# Recognition of an S4 domain by a helical minibinder

The target was an S4 domain protein from Alphaproteobacteria: MAEAEDRDWQRLDKWLWCARVAKTRAECSRFVERGTVRLNRQPVDKPHAKLRPGDVLTLAFGSPETGVVRVWRVVALAQRRGPATEARTLYEEVL

The starting binder had 93 residues: QSRAELIRDFGIAITNLFDDVGDLQKRRPGISEEQMNRLRELRRRAKRSRSIREMREIVRELERMARGVSPEMREQFEDTLDDMRYILREMAQ

Folding the sequences together gives this model.
Amino acid sequence: MAEAEDRDWQRLDKWLWCARVAKTRAECSRFVERGTVRLNRQPVDKPHAKLRPGDVLTLAFGSPETGVVRVWRVVALAQRRGPATEARTLYEEVL
Amino acid sequence: QSRAELIRDFGIAITNLFDDVGDLQKRRPGISEEQMNRLRELRRRAKRSRSIREMREIVRELERMARGVSPEMREQFEDTLDDMRYILREMAQ
């Protein structure tokens, strides 16, 4: 078997951290645990959930009263947490 | 960010490290069984830690371990150590 068992997926919390959803990886993990994320329309609360290119994320930022919902399509898995310009290449907004 | 959230985040950070190291070890061994056992013990200690001193001791041990593992394995440690250093800095405010 090739070494590519994890190459077509990445942990959700790590991807979110690389996409700069939060400053620390632990904050991204808590973001997922709070139930603010849907993966392909299904609620997800496990930070280790497998994320693949083409998946659709619904992200609820902020409080229920003042928050913003973003829908992102995963374009690529992250090689590293880079600058903001690199982070933006990981996803595209779905209108 | 509250002190309680920072303490929780410290525990999350080492748990993430343990999981990431375990997954990588299955594909590309780069850490000894003795070091894996030490990491397991550090995770237990971190989940019970409430003081900056104990957390700093854990960070120092992880820094030591990172120097003795493969380069790919070290990248996992470095990501977690960055989180932990940030947490400690915030707790010291």

The site was rich in basic side chains. Binder helix 1 lay against target R11, R25, A26, S29, R30 and E33, while helix 4 met target K14, W17 and K23 through A26. All structures and binding effects described here, however plausible, were computed rather than measured.

Each design was built on and compared with the best so far, called the reference. Residues belong to the binder unless marked as the target's.

## E72V and E75R

Neither helix 4 glutamate had a stable partner on the target. Their joint replacement was predicted to favor binding, and this design became the reference. V72 only grazed target A4, and R75 target M1, which hardly explained the gain.

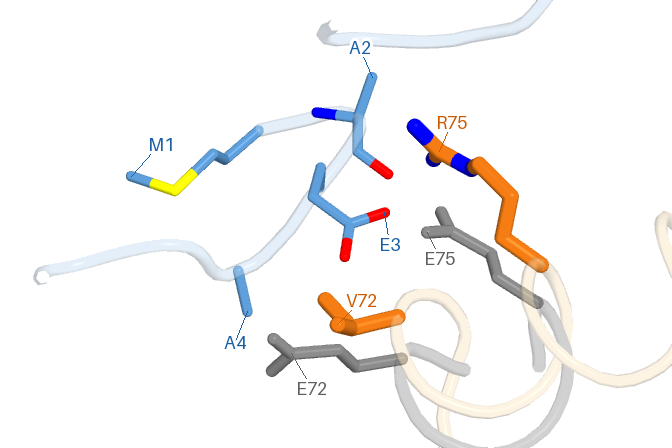
E72V and E75R near target M1 to A4, with old side chains gray, new ones orange and target residues blue. Dashes in these pictures mark polar contacts in a single prediction; the text follows the consensus of the predictions, so the two can differ.

## R27E

R27 hydrogen-bonded to the backbone of target A4, close to the like charge of target R7. The computed outcome of R27E was a loss of binding. E27 found no lasting partner, and the salt bridge from D23 to target R7 disappeared, suggesting that the charge reversal unsettled a neighboring pair.

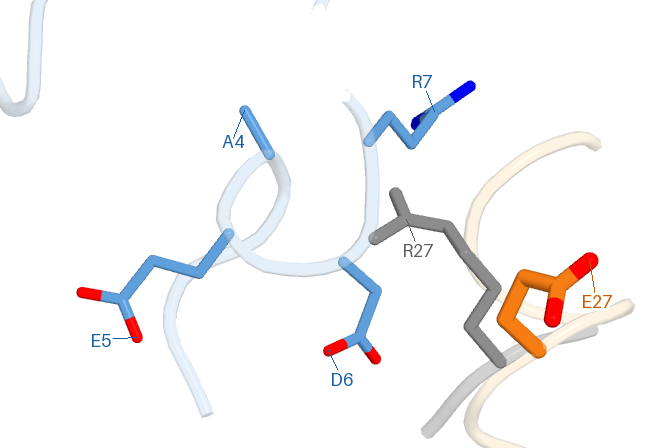
R27E beside target A4 and R7.

## D20S and R27N

D20 formed a salt bridge with target R25, while R27 bonded to target A4. With both replaced, the design was modelled as a much looser binder than the reference. It could not be placed reliably on the target, and either lost interaction may have contributed.

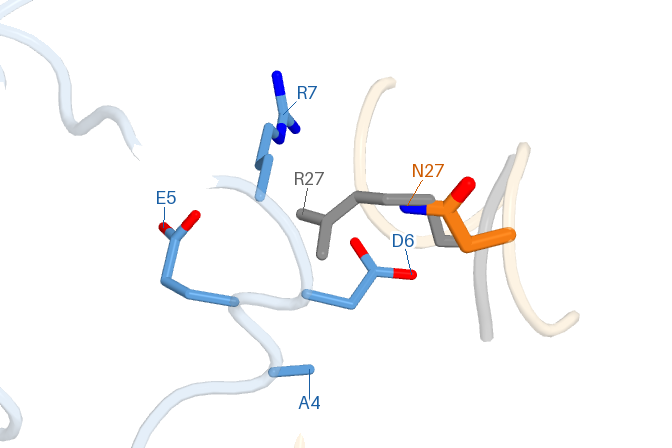
R27N laid onto the earlier design's pose, near target A4 and R7.

## I12V and Y86R

I12 rested against target A26 and R30, and Y86 against target K23 and T24. The replacements greatly weakened predicted binding. V12 kept only target A26, and R86 only target T24, so reduced packing on both helices was a likely cause.

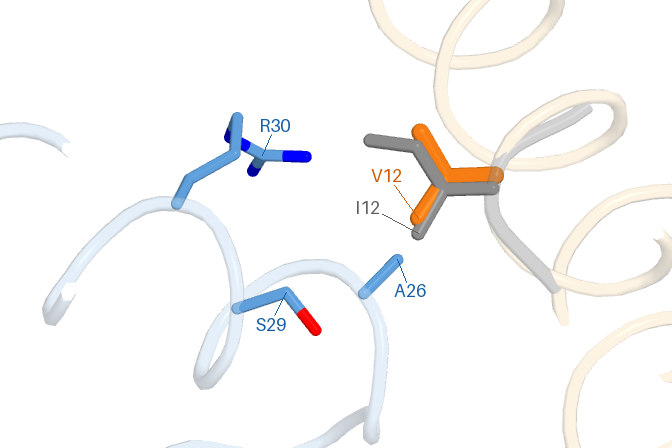
I12V beside target A26, S29 and R30.

## R27V and R75L

R27 reached the backbone of target A4, whereas R75 merely brushed target M1. Introducing two hydrophobic side chains was expected to make binding much weaker. Neither held on to the target, and D23 again lost target R7, a possible part of the cost.

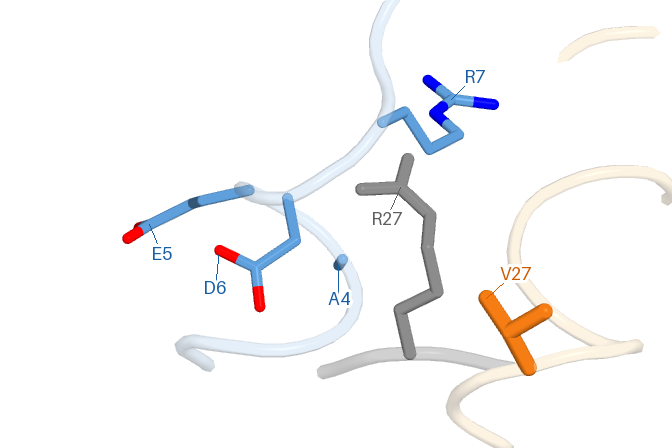
R27V beside target A4 and R7.

## N16Y and D23E

N16 lay against target R25 and hydrogen-bonded to target S29, while D23 paired with target R7. On their replacement, predicted binding deteriorated sharply. Y16 kept both contacts, but E23 scarcely reached target R7. Although D20 and D79 gained partners, R8 lost target E33 and D83 its bond to the backbone of target R25. The larger side chains may have shifted the interface.

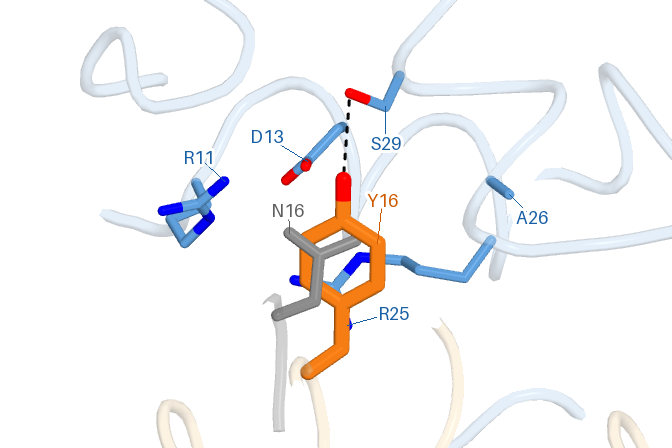
N16Y beside target R25 and S29.

## R75M and D83S

R75 grazed target M1, while D83 touched target T24 and hydrogen-bonded to the backbone of target R25. The computed effect of replacing both was highly unfavorable. No dependable binding geometry emerged. Losing the carboxylate seemed the likelier cause, though it was not tested alone.

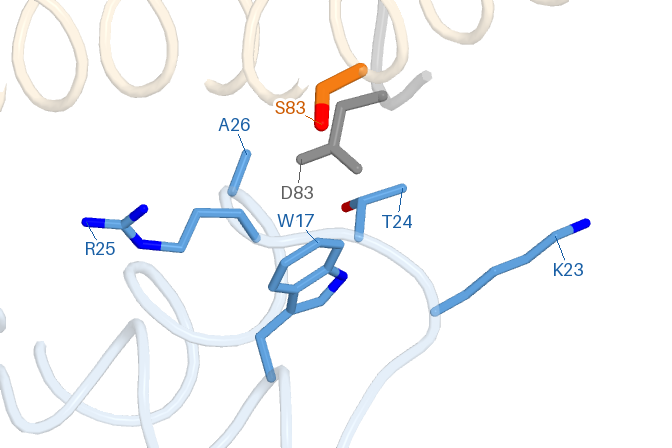
D83S beside target T24, R25 and A26.

## R8M and R27K

R8 formed a salt bridge with target E33, and R27 bonded to target A4. The result of replacing them was a loss of predicted binding. M8 settled against target R30, and K27 only skimmed target R7. These contacts apparently did not repay the lost polar interactions.

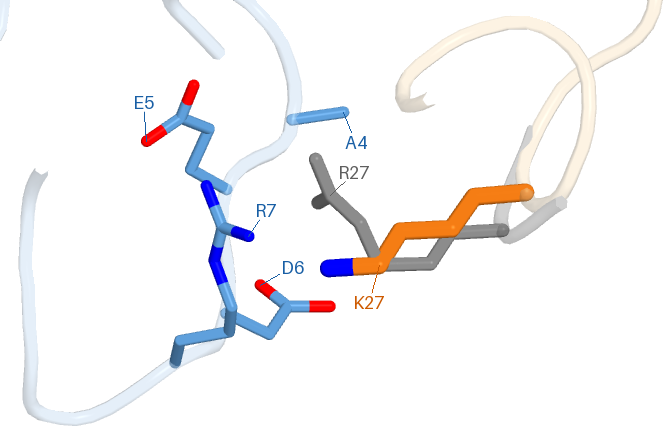
R27K beside target A4 and R7.

## D9L

D9 touched target A26 and formed a salt bridge with target R30. With leucine there, the design was modelled as a tighter binder and became the reference. L9 nestled against target A26, E27 and R30. E5 took over the bridge to target R30 and Q1 hydrogen-bonded to target E27, although R8 lost target E33. Broader packing and removal of an acid near target E27 probably helped.

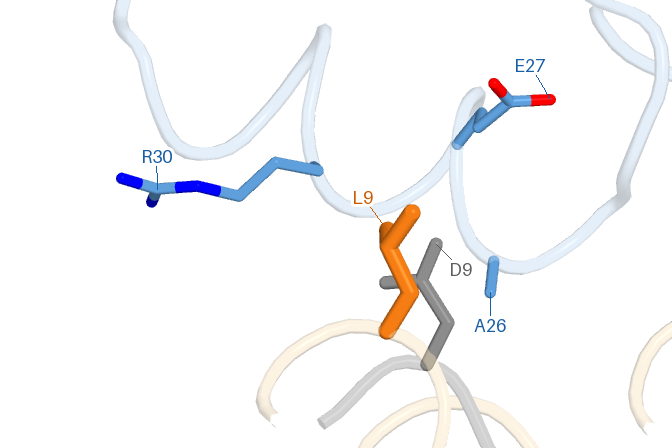
D9L beside target A26, E27 and R30.

## A4E and D83E

Binder A4 had no regular contact, while D83 met target T24 and the backbone of target R25. The replacements strengthened predicted binding, and both were carried forward. E4 remained unengaged, but E83 lay against target T24 and R25 and hydrogen-bonded to the backbone of target A26. Longer reach may have helped, as may added negative charge near a basic target; the two replacements were not separated.

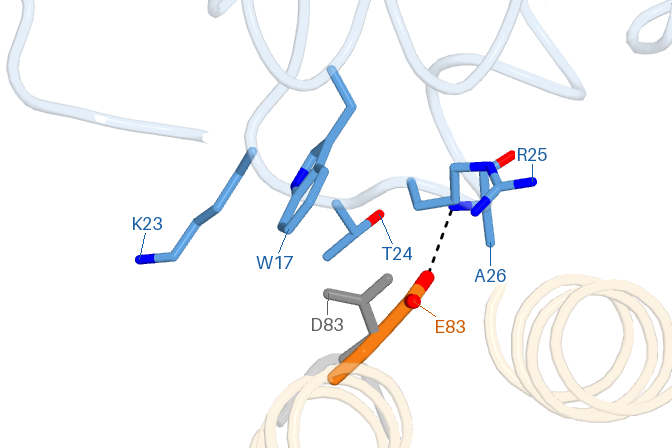
D83E beside target T24, R25 and A26.

## E5S and L9F

E5 now bridged target R30 and R34, and L9 rested on target A26 and E27. Replacing both was expected to make binding weaker. F9 added contact with target R30 and N16 gained a hydrogen bond to target R11, but S5 had no partner. The lost salt bridges plausibly outweighed these gains.

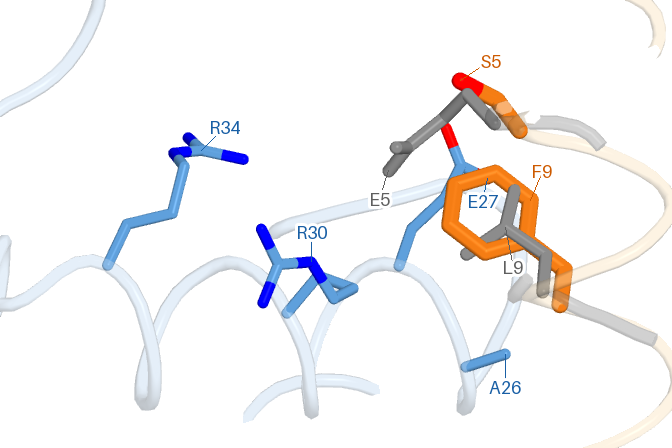
L9F and E5S beside target A26, E27, R30 and R34.

## R8D and N16Q

R8 leaned on target R30 despite their like charges, and N16 engaged target R25 and S29. Here computed binding deteriorated greatly. Q16 kept those partners and added hydrogen bonds to target D13 and the backbone of target R25. D8 bridged target R30, but E5 lost its own bridge to that arginine, suggesting that the acids competed.

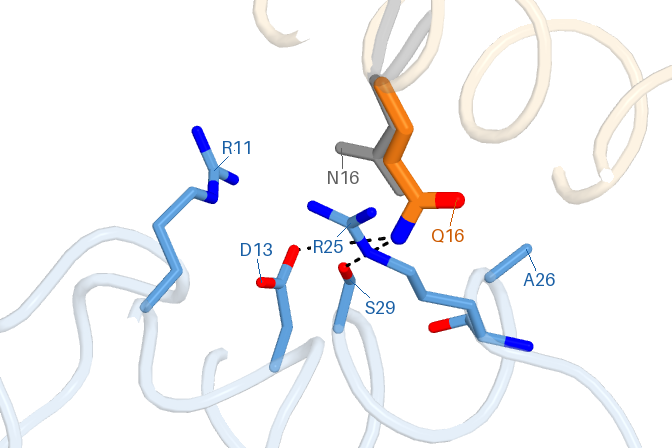
N16Q beside target D13, R25 and S29.

## D20Y and Y86M

D20 paired with target R25, and Y86 covered target K23 and T24. Their replacement was predicted to be very unfavorable for binding. The complex was too uncertain to interpret, though removing both a salt bridge and aromatic packing was a plausible cause.

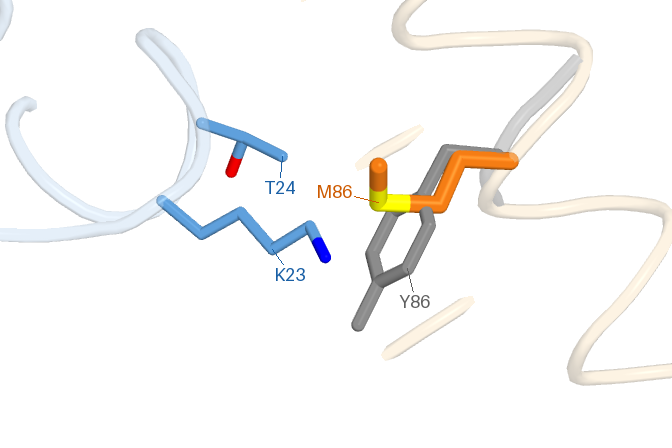
Y86M laid onto the earlier design's pose, near target K23 and T24.

## R27M

In this reference, R27 simply lay near the like-charged target R7. The modelled outcome of R27M was a loss of binding. M27 made no persistent contact, and D23 once more lost target R7. The arginine may therefore have helped indirectly, by positioning D23.

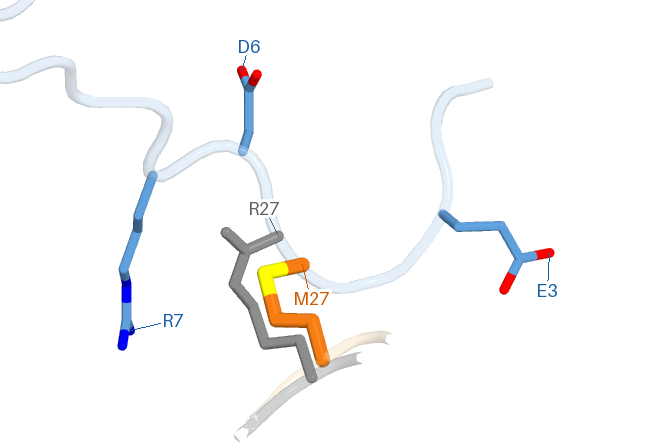
R27M beside target E3, D6 and R7.

## L9I and L24M

L9 contacted target A26 and E27, whereas L24 had no stable partner. The resulting design was predicted to bind far more loosely than the reference. I9 kept the same neighbors and M24 gained none, leaving the loss unexplained by contacts.

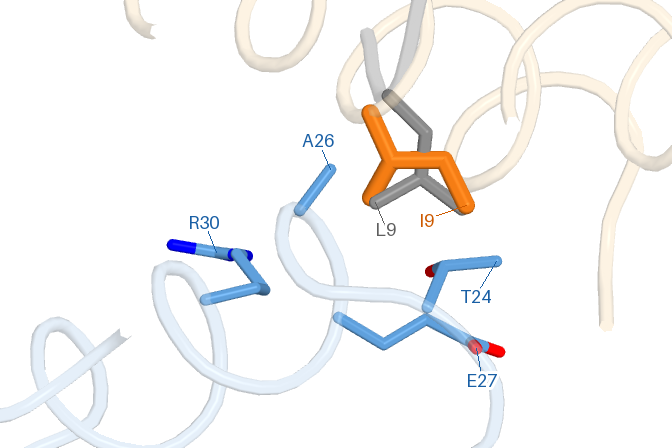
L9I beside target A26 and E27.

## E5R

E5 paired with target R30 and R34. Reversing its charge greatly weakened computed binding. R5 bridged target E27 instead, Q1 lost its hydrogen bond there, and R75 settled against target M1. The new contacts seemed a poor substitute for an acid between two arginines.

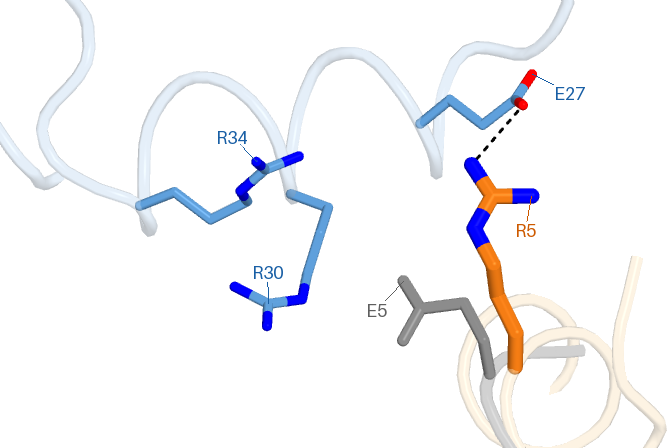
E5R beside target E27, R30 and R34.

## L9V

L9 sat against target A26 and E27. Shortening it to valine was expected to make binding much weaker. V9 retained both neighbors, while Q1 added packing against target E27 and E5 against target R30, so the contacts gave no clear explanation. Valine and isoleucine both branch at the beta carbon, which may have suited this helical position less well than leucine's shape.

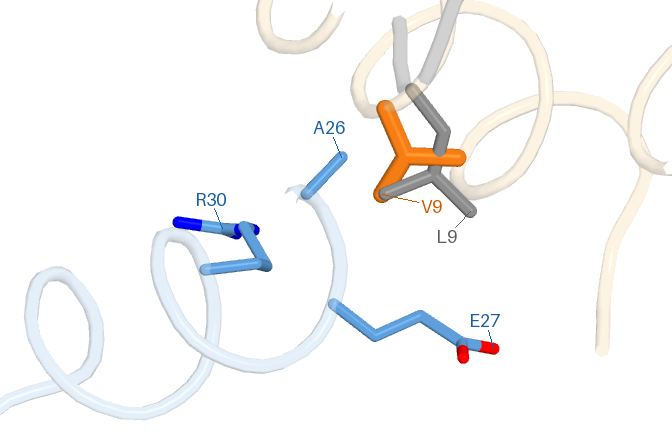
L9V beside target A26, E27 and R30.

## The final design

The best design carried A4E, D9L, E72V, E75R and D83E. Its interface was modelled with confidence, and its predicted binding was far better than at the start.

Its sequence was: QSREELIRLFGIAITNLFDDVGDLQKRRPGISEEQMNRLRELRRRAKRSRSIREMREIVRELERMARGVSPVMRRQFEDTLDEMRYILREMAQ

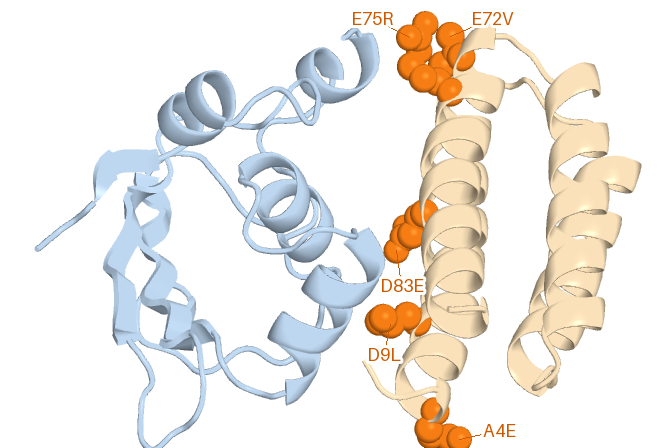
The final complex, with the target pale blue, the binder pale orange and side chains differing from the start as orange spheres.

## What the target wants from a binder

The predictions favored acids along helix 1 facing the target's arginines: E5 for target R30 and R34, D19 for target R11, D20 for target R25 and D23 for target R7. Among these they favored hydrophobic packing around target A26, from leucine at position 9 and isoleucine at 12, with a compact amide at 16 bonding to target S29. On helix 4, the preferred design set D79 against target W17, a carboxylate at 83 against the target backbone, and an aromatic ring at 86 over target K23 and T24. Support for positions 12, 16, 20, 23, 83 and 86 came from paired replacements, and 19 and 79 were never varied.

The predictions disfavored a positive charge at 5, beta branching at 9 and every tested departure from R27, despite its like-charged neighbor. They also cautioned against adding acids indiscriminately: designs that placed one at 8 or 27 lost an existing salt bridge and were expected to bind more weakly.